User: The target is the BsuPI (intracellular proteinase inhibitor) domain-containing protein from Shewanella.

Target sequence: MKRFIGCLSLLLVGCSATSTDVTAQNSKEAAAEVKPVMQAKTIMLGAGVSTMAETLLVGFLEAKEYTDPSKAMSLTHTVTNSQSRSVNLRFNSGMTADLWLYDPKGQKVWSSSQDMMYTQALRDVTLAPAQTIKSRFSVPAAIMEKVSGPGYRFEVKFAGKAEGSSLPLINAGSTPLIVK

Starting minibinder: MIRIDIYILDKNNNVLEKYELVAKDKKELDKMLFTYVPKSEKDYYIEMMVKYAGVYKSGRFLFFVEKQ

Modelled complex:
């Protein structure tokens, strides 16, 4: 009846063999209950996902290095269903995602939606395992001319909703602005 | 050559740690793992940036501490 110490704070052991529950219980952390359990995260760098799912969908924001201040900057957001099952998404309008630009103080200074008009039609999309949704953005040159100094950041606001998961829907598609 | 920058961030986007990695090509990148053990409850995000051929791809992941 000992309350654990457990968690997997454990560890000994040939994880190859001892990642079984026995090993998990063999770590003796006669815990002072003061400490929270710290769990390692492993990211597969080619896929950009954890070995434990953090979100229902996985999002990445891509950009080419911006080198010409007289031109618009292009970005692409890619959303992937990393689940082994289909995910049903609902969009409340023609907007799939919105791109926000933040200044160094964290204040929003532009968004792609402010320059667009959207239908108000509901859309249901079924995203199969490994299937993606891409959104392309163009930041006007007039906006890029106002960017001064480091600390500007893009963030994508994905507009899809999914039913009933204990996981957050999607990780942030976010990147510092990189100017060459 | 593919560059990978990994940032450990707090909730306010302050950089707590940075790791710089390099892969020769996509094949090597697809085999590479990065394992991080939290050092405190301030560790809130892992942000990864992959840079190749003038294109960068980035995202961040919520990092959390599991309690008993």
């Amino acid at each position: 009846m000992k309350r654990f110490i457990g968690c997997l704070s454990l560890l000994l052991v040939g994880c190859s063999a001892t990642s079984t529950d026995v090993t998990a219980q063999n770590s003796k952390e006669a815990a002072a209950e003061v400490k929270p359990v710290m769990q390692a995260k492993t990211i597969m760098l080619g896929a950009g996902v954890s070995t434990m799912a953090e979100t229902l969908l996985v999002g990445f924001l891509e950009a080419k290095e911006y080198t010409d201040p007289s031109k618009a900057m292009s970005l692409t957001h890619t959303v992937t269903n990393s689940q082994s099952r289909s995910v049903n998404l609902r969009f409340n309008s023609g907007m799939t995602a919105d791109l926000w630009l933040y200044d160094p103080k964290g204040q929003k200074v532009w968004s792609s939606s402010q320059d667009m008009m959207y239908t108000q039609a509901l859309r249901d999309v079924t995203l199969a395992p490994a299937q993606t949704i891409k959104s392309r953005f163009s930041v006007p040159a007039a906006i890029m001319e106002k960017v001064s100094g480091p600390g500007y950041r893009f963030e994508v606001k994905f507009a899809g909703k999914a039913e009933g998961s204990s996981l957050p829907l999607i990780n942030a598609g976010s990147t510092p602005l990189i100017v060459k | 050559m593919i560059r990978i920058d990994i940032y450990i961030l707090d909730k306010n986007n302050n950089v707590l740690e940075k790791y710089e990695l390099v892969a020769k090509d996509k094949k090597e990148l697809d085999k590479m793992l990065f394992t991080y053990v939290p050092k405190s409850e301030k560790d809130y995000y892992i942000e990864m940036m992959v840079k190749y051929a003038g294109v960068y791809k980035s995202g961040r992941f919520l990092f959390f501490v599991e309690k008993q």

Advisor: All structures and binding effects here are computed, and only experiments could confirm them.

User: The first variant mutates binder Asp30 to Thr, Arg60 to Met and Phe63 to Glu. On the target, Asp30 grazes Gly46, Phe63 packs against Lys41, and Arg60 bonds through its backbone to Asn171 and Ala172 while lying near the like-charged Arg153. What happens?

Advisor: It ranks far lower, with no reliable binding pose. Relieving the repulsion with Arg153 is apparently not enough, though no single mutation can be blamed. The starting design remains the template.

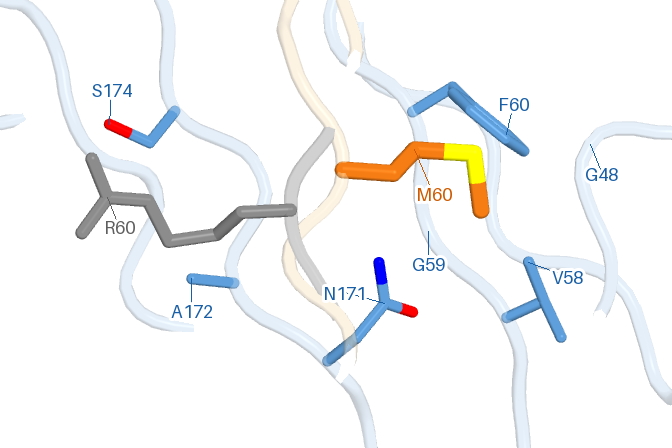
Binder Arg60 to Met, overlaid on the template pose near target Asn171 and Ala172, with old side chains gray, new ones orange and target residues blue. Throughout, dashed lines are the polar contacts of just the one model drawn; the text follows the consensus of the predictions, so the two can differ.

User: What about binder Asp30 to Ser, Pro38 to Trp and Val55 to Trp? Pro38 rests on target Met38 and Gln39, and Val55 brushes target Ala63 and Lys64.

Advisor: Predicted binding is much weaker, and no clear pose emerges. The bulky tryptophans may be hard to accommodate.

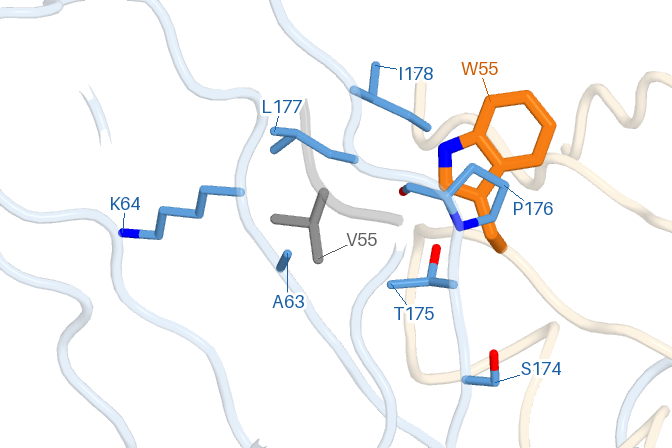
Binder Val55 to Trp, overlaid on the template pose near target Ala63 and Lys64.

User: And binder Glu41 to Arg, Tyr56 to Phe and Phe64 to Tyr? Glu41 skims target Pro36 and Met38, and Phe64 has no lasting contact. Tyr56 pairs backbones with target Ala63 and packs against Glu65 and Ile178.

Advisor: This is a far poorer predicted binder, with no dependable pose. The charge reversal or either hydroxyl change could be responsible.

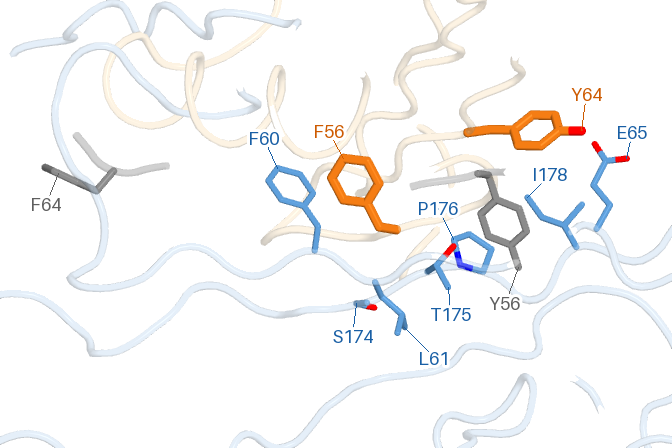
Binder Tyr56 to Phe and Phe64 to Tyr, overlaid on the template pose with target Glu65 and Ile178.

User: How about binder Asp30 to Asn and Leu33 to Glu? Leu33, on a strand, lies against target Thr42 and Met44.

Advisor: The variant ranks higher and becomes the template. The pose shifts, Glu33 keeps the leucine's packing partners, and Asn30 brushes target Met44 and Gly46. Glutamate's methylenes may supply enough packing while its tip suits an exposed site, but the mutations cannot be separated.

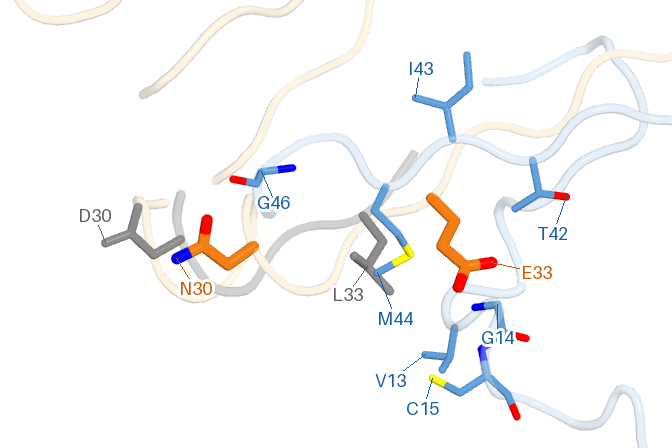
Binder Leu33 to Glu and Asp30 to Asn, with target Thr42, Met44 and Gly46.

User: What of binder Thr35 to Gln and Pro38 to Thr? Thr35 hydrogen-bonds to target Thr42, and loop residue Pro38 touches target Met38.

Advisor: The pair is predicted to be tolerated, ranking about level, so the template stays. Gln35 keeps the bond to Thr42, and Thr38 bonds to the backbone of target Val37 and Gln39. Lost packing on target Met38 may offset these gains.

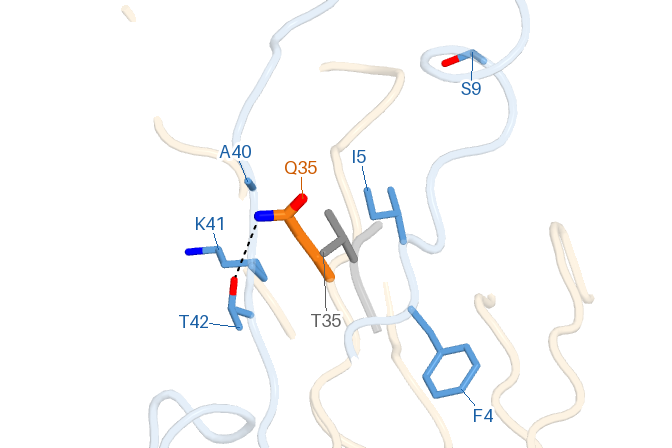
Binder Thr35 to Gln beside target Ala40 and Thr42.

User: Consider binder Lys39 to Arg, Phe63 to Pro and Lys67 to Arg. Neither loop lysine holds a steady contact, while Phe63 leans on target Lys41.

Advisor: The set is predicted to be very damaging, leaving the pose uncertain. Proline is the likeliest cause, since it removes an aromatic ring and tends to disrupt strands.

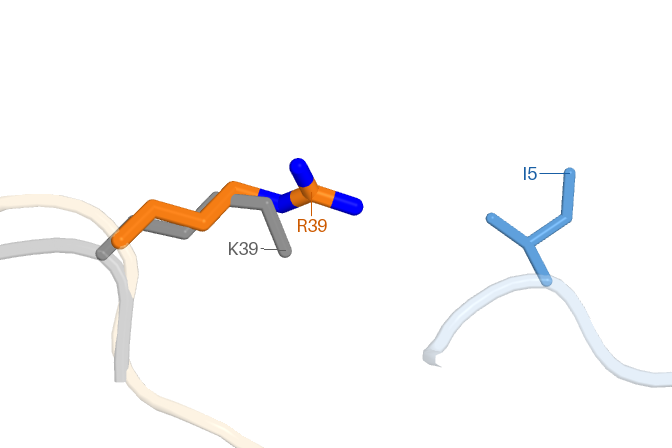
Binder Lys39 to Arg, overlaid on the template pose near target Ile5.

User: What if binder Leu21 to Pro accompanies Arg60 to Met? Leu21 touches target Phe4, and Arg60 still lies along target Asn171 and Ala172.

Advisor: It ranks far below the template and has no trustworthy pose. Met60 recurs in a much weaker variant, but a proline in the binder's second strand could be enough to upset the fold.

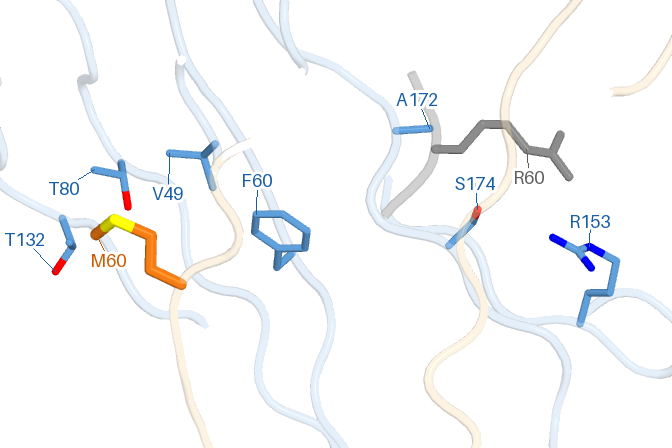
Binder Arg60 to Met, overlaid on the template pose near target Arg153 and Ala172.

User: And binder Lys27 to Glu, Gly54 to Leu and Lys57 to Arg? Lys27 has no regular partner, Gly54 shares a backbone bond with target Glu65, and Lys57 packs against target Phe60 and Glu62.

Advisor: Predicted binding is far weaker, again without a credible pose. Gly54 sits in a loop between strands, where glycine may allow a backbone shape that leucine resists.

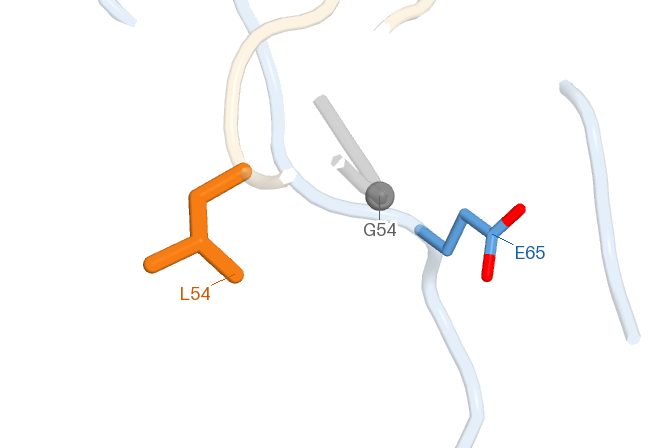
Binder Gly54 to Leu, overlaid on the template pose beside target Glu65.

User: What about binder Lys57 to Arg with Gly59 to Gln? Gly59, in the same strand, only skims the target around Phe60 and Ala172.

Advisor: This is a better predicted binder and the new template. Arg57 keeps the lysine's packing and bonds to the backbone of target Leu45 and Gly46. Gln59 bonds to the backbone of target Gly48 and Gly59 and rests on Phe60. Both long polar side chains may help fasten that target loop. Arg57 alone therefore seems unlikely to explain the previous result.

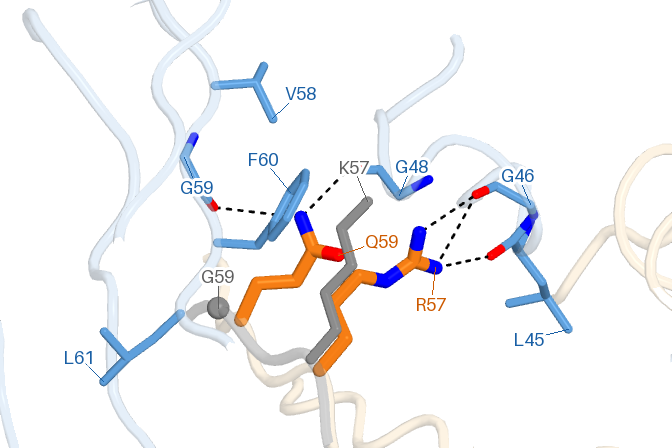
Binder Gly59 to Gln and Lys57 to Arg, with target Leu45, Gly46, Gly48 and Phe60.

User: How do binder Phe34 to Met and Glu41 to Asp fare? Phe34 pairs backbones with target Ile43 and packs on Phe4, Gly6 and Leu45, while Glu41 grazes target Met38.

Advisor: They rank lower. Met34 keeps the backbone bond but not the packing, the pose shifts, and binder Arg57 loses its bonds to target Leu45 and Gly46. A flexible methionine may fill the site less well than a ring.

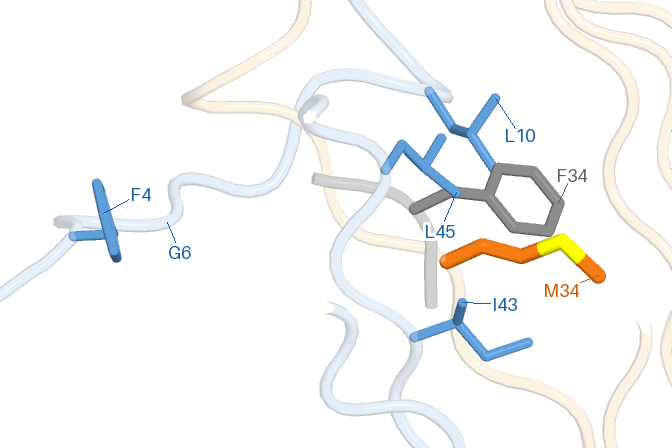
Binder Phe34 to Met near target Ile43 and Leu45.

User: And binder Phe34 to Trp with Glu47 to Gln? Glu47 forms a salt bridge with target Arg153.

Advisor: Predicted binding is weaker. Trp34 packs on target Phe4, Ile43 and Leu45, but Gln47 trades the salt bridge for a bond to the backbone of target Ser174. Binder Arg57 again lets go of the loop backbone. Either the larger ring or the missing charge could be the cost.

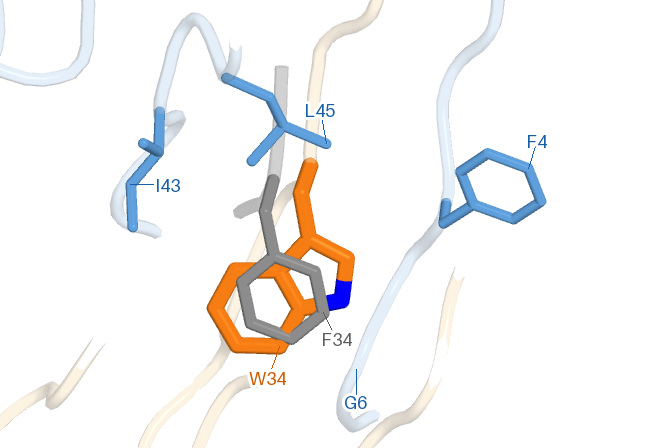
Binder Phe34 to Trp beside target Phe4, Ile43 and Leu45.

User: In the binder's helix, what about Glu28 to Val and Leu29 to Tyr? Glu28 forms a salt bridge with target Lys2, and Leu29 nestles against target Leu45 and Gly46.

Advisor: The pair is predicted to be damaging. Val28 has no steady contact. Tyr29 bonds to the backbone of target Leu45, while binder Arg57 loses its bonds there, so the tyrosine may be displacing a useful partner.

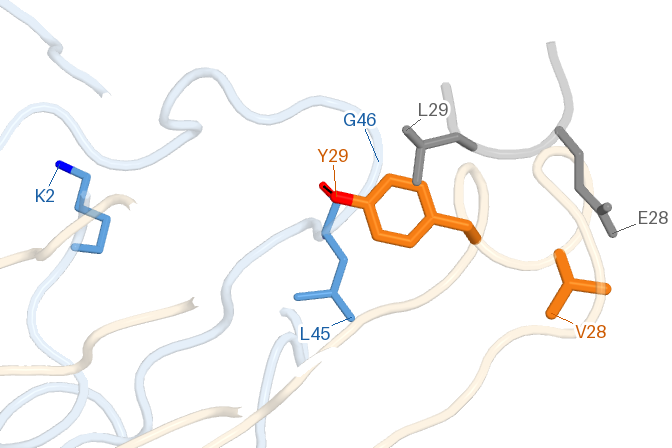
Binder Leu29 to Tyr and Glu28 to Val, with target Lys2, Leu45 and Gly46.

User: What of binder Glu33 to Gln, Lys39 to Leu and Arg57 to Thr? Besides its packing, Glu33 forms a salt bridge with target Arg3. Lys39 touches target Cys7, and Arg57 holds the backbone of target Leu45 and Gly46.

Advisor: The result is a poorer predicted binder. Gln33 and Leu39 meet a different stretch of the target's N-terminal region, suggesting that its placement is uncertain. Thr57 still packs on target Phe60 and Glu62 but is probably too short to reach the loop.

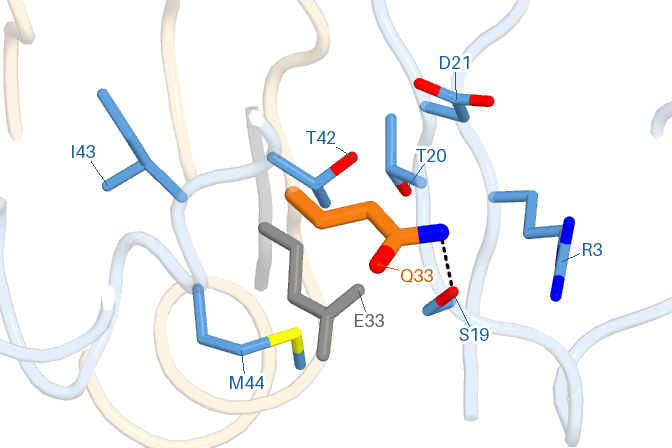
Binder Glu33 to Gln with target Thr20, Asp21, Thr42 and Met44.

User: And binder Leu21 to Tyr with Arg60 to Leu? Leu21 contacts target Phe4, and Arg60 packs along target Ala172 and Ser174.

Advisor: The variant ranks much lower, with no settled pose. Every hydrophobic replacement of Arg60 so far accompanies a large drop, suggesting that the arginine matters despite nearby target Arg153, although none isolates it.

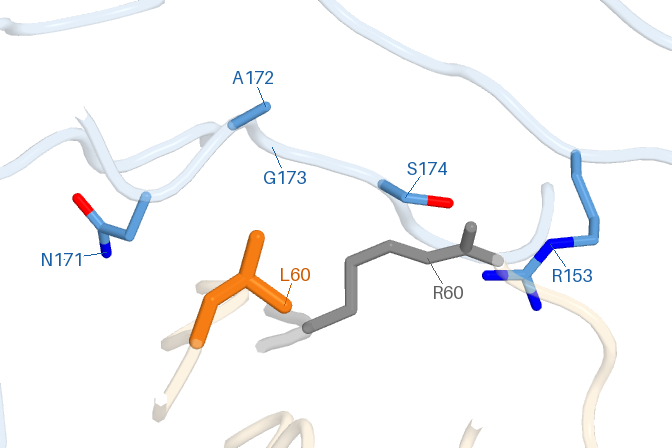
Binder Arg60 to Leu, overlaid on the template pose near target Arg153, Ala172 and Ser174.

User: How about binder Leu21 to Arg, Thr35 to Asp and Ser58 to Leu? Thr35 bonds to target Thr42, Phe4 and Gly6. Ser58 pairs backbones with target Leu61 and also bonds to the backbone of Ser174.

Advisor: Predicted binding weakens and the pose shifts. Arg21 leaves target Phe4, and Asp35 keeps only Thr42. Leu58 packs on target Thr175 and Pro176 but lacks a hydroxyl for Ser174, and binder Arg57 loses its loop bonds. The added packing apparently cannot repay these losses.

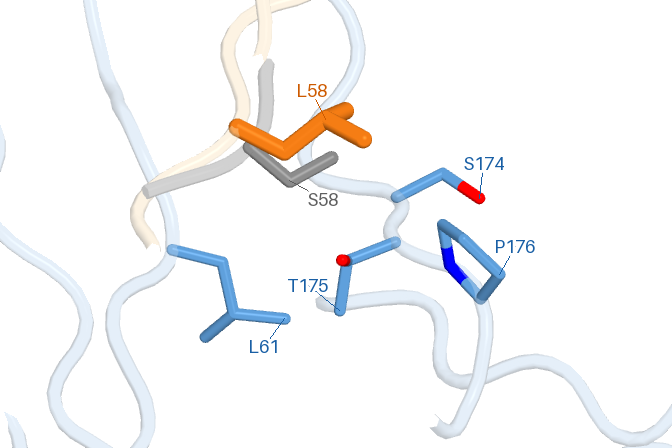
Binder Ser58 to Leu beside target Leu61, Ser174 and Pro176.

User: What about binder Arg3 to Lys, Met49 to Leu and Tyr52 to Asp? Only Met49 has steady contacts, with target Pro176 and Ile178.

Advisor: These are predicted to be advantageous and are carried into the template. Leu49 merely brushes the target, and Lys3 and Asp52 find no steady partners, so their contacts do not explain the gain. Elsewhere, binder Phe34 moves from target Leu45 to Ile43, which binder Phe63 also reaches.

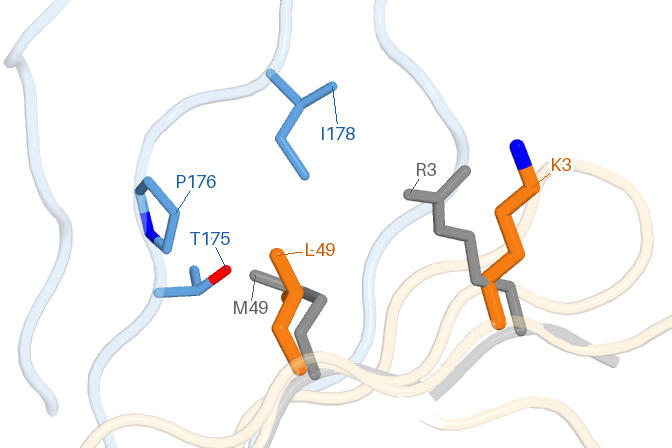
Binder Met49 to Leu and Arg3 to Lys, with target Thr175, Pro176 and Ile178.

User: And binder Phe34 to Asn with Phe64 to Thr? Phe34 rests on target Ile43, while Phe64 packs on target Pro168 and bonds through its backbone to Glu54.

Advisor: This ranks lower. Asn34 keeps only its backbone bond, Thr64 loses steady contact, and binder Arg57 releases target Leu45. Small polar side chains probably cannot replace the packing of these rings.

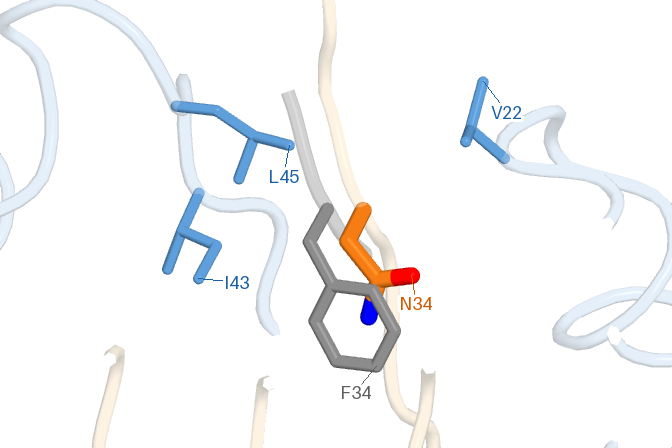
Binder Phe34 to Asn near target Ile43 and Leu45, with the template overlaid on the variant's pose.

User: Which design is best overall, and what does this target want?

Advisor: The best carries Arg3 to Lys, Asp30 to Asn, Leu33 to Glu, Met49 to Leu, Tyr52 to Asp, Lys57 to Arg and Gly59 to Gln. It ranks far higher than the start, with a confidently predicted interface.

Final minibinder: MIKIDIYILDKNNNVLEKYELVAKDKKELNKMEFTYVPKSEKDYYIEMLVKDAGVYRSQRFLFFVEKQ

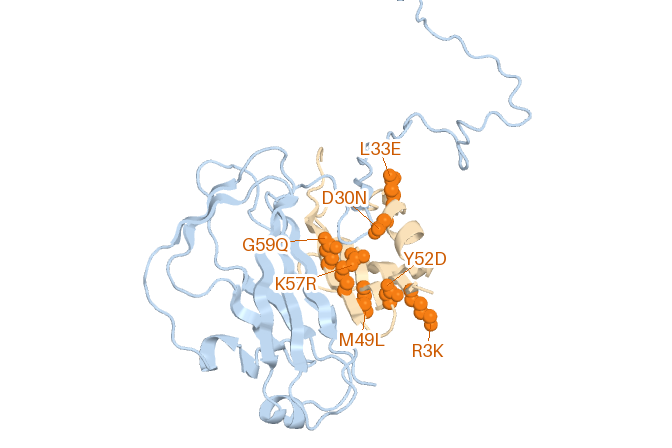
The final complex, with the target pale blue, the binder pale orange and side chains changed from the start as orange spheres.

The predictions favor backbone pairing along two target stretches: binder residues 32 to 36 with Lys41 to Leu45, and binder residues 54 to 58 with Leu61 to Glu65. Hydrophobic side chains cover target Ile43 and Leu45, including binder Leu29, Phe34, Phe61 and Phe63. Methionine, tryptophan and asparagine at position 34 all appear in weaker variants.

Long polar side chains are favored at binder positions 33, 57 and 59, particularly Arg57, whose bond to the backbone of target Leu45 repeatedly vanishes in lower-ranked variants. The best design also keeps a serine hydroxyl at 58 for target Ser174, and pairs binder Glu47 and Lys51 with target Arg153 and Glu65.

The predictions argue against prolines in binder strands, bulk at Gly54 and hydrophobic replacements for Arg60. Because every variant combines mutations, each single-position preference remains an inference.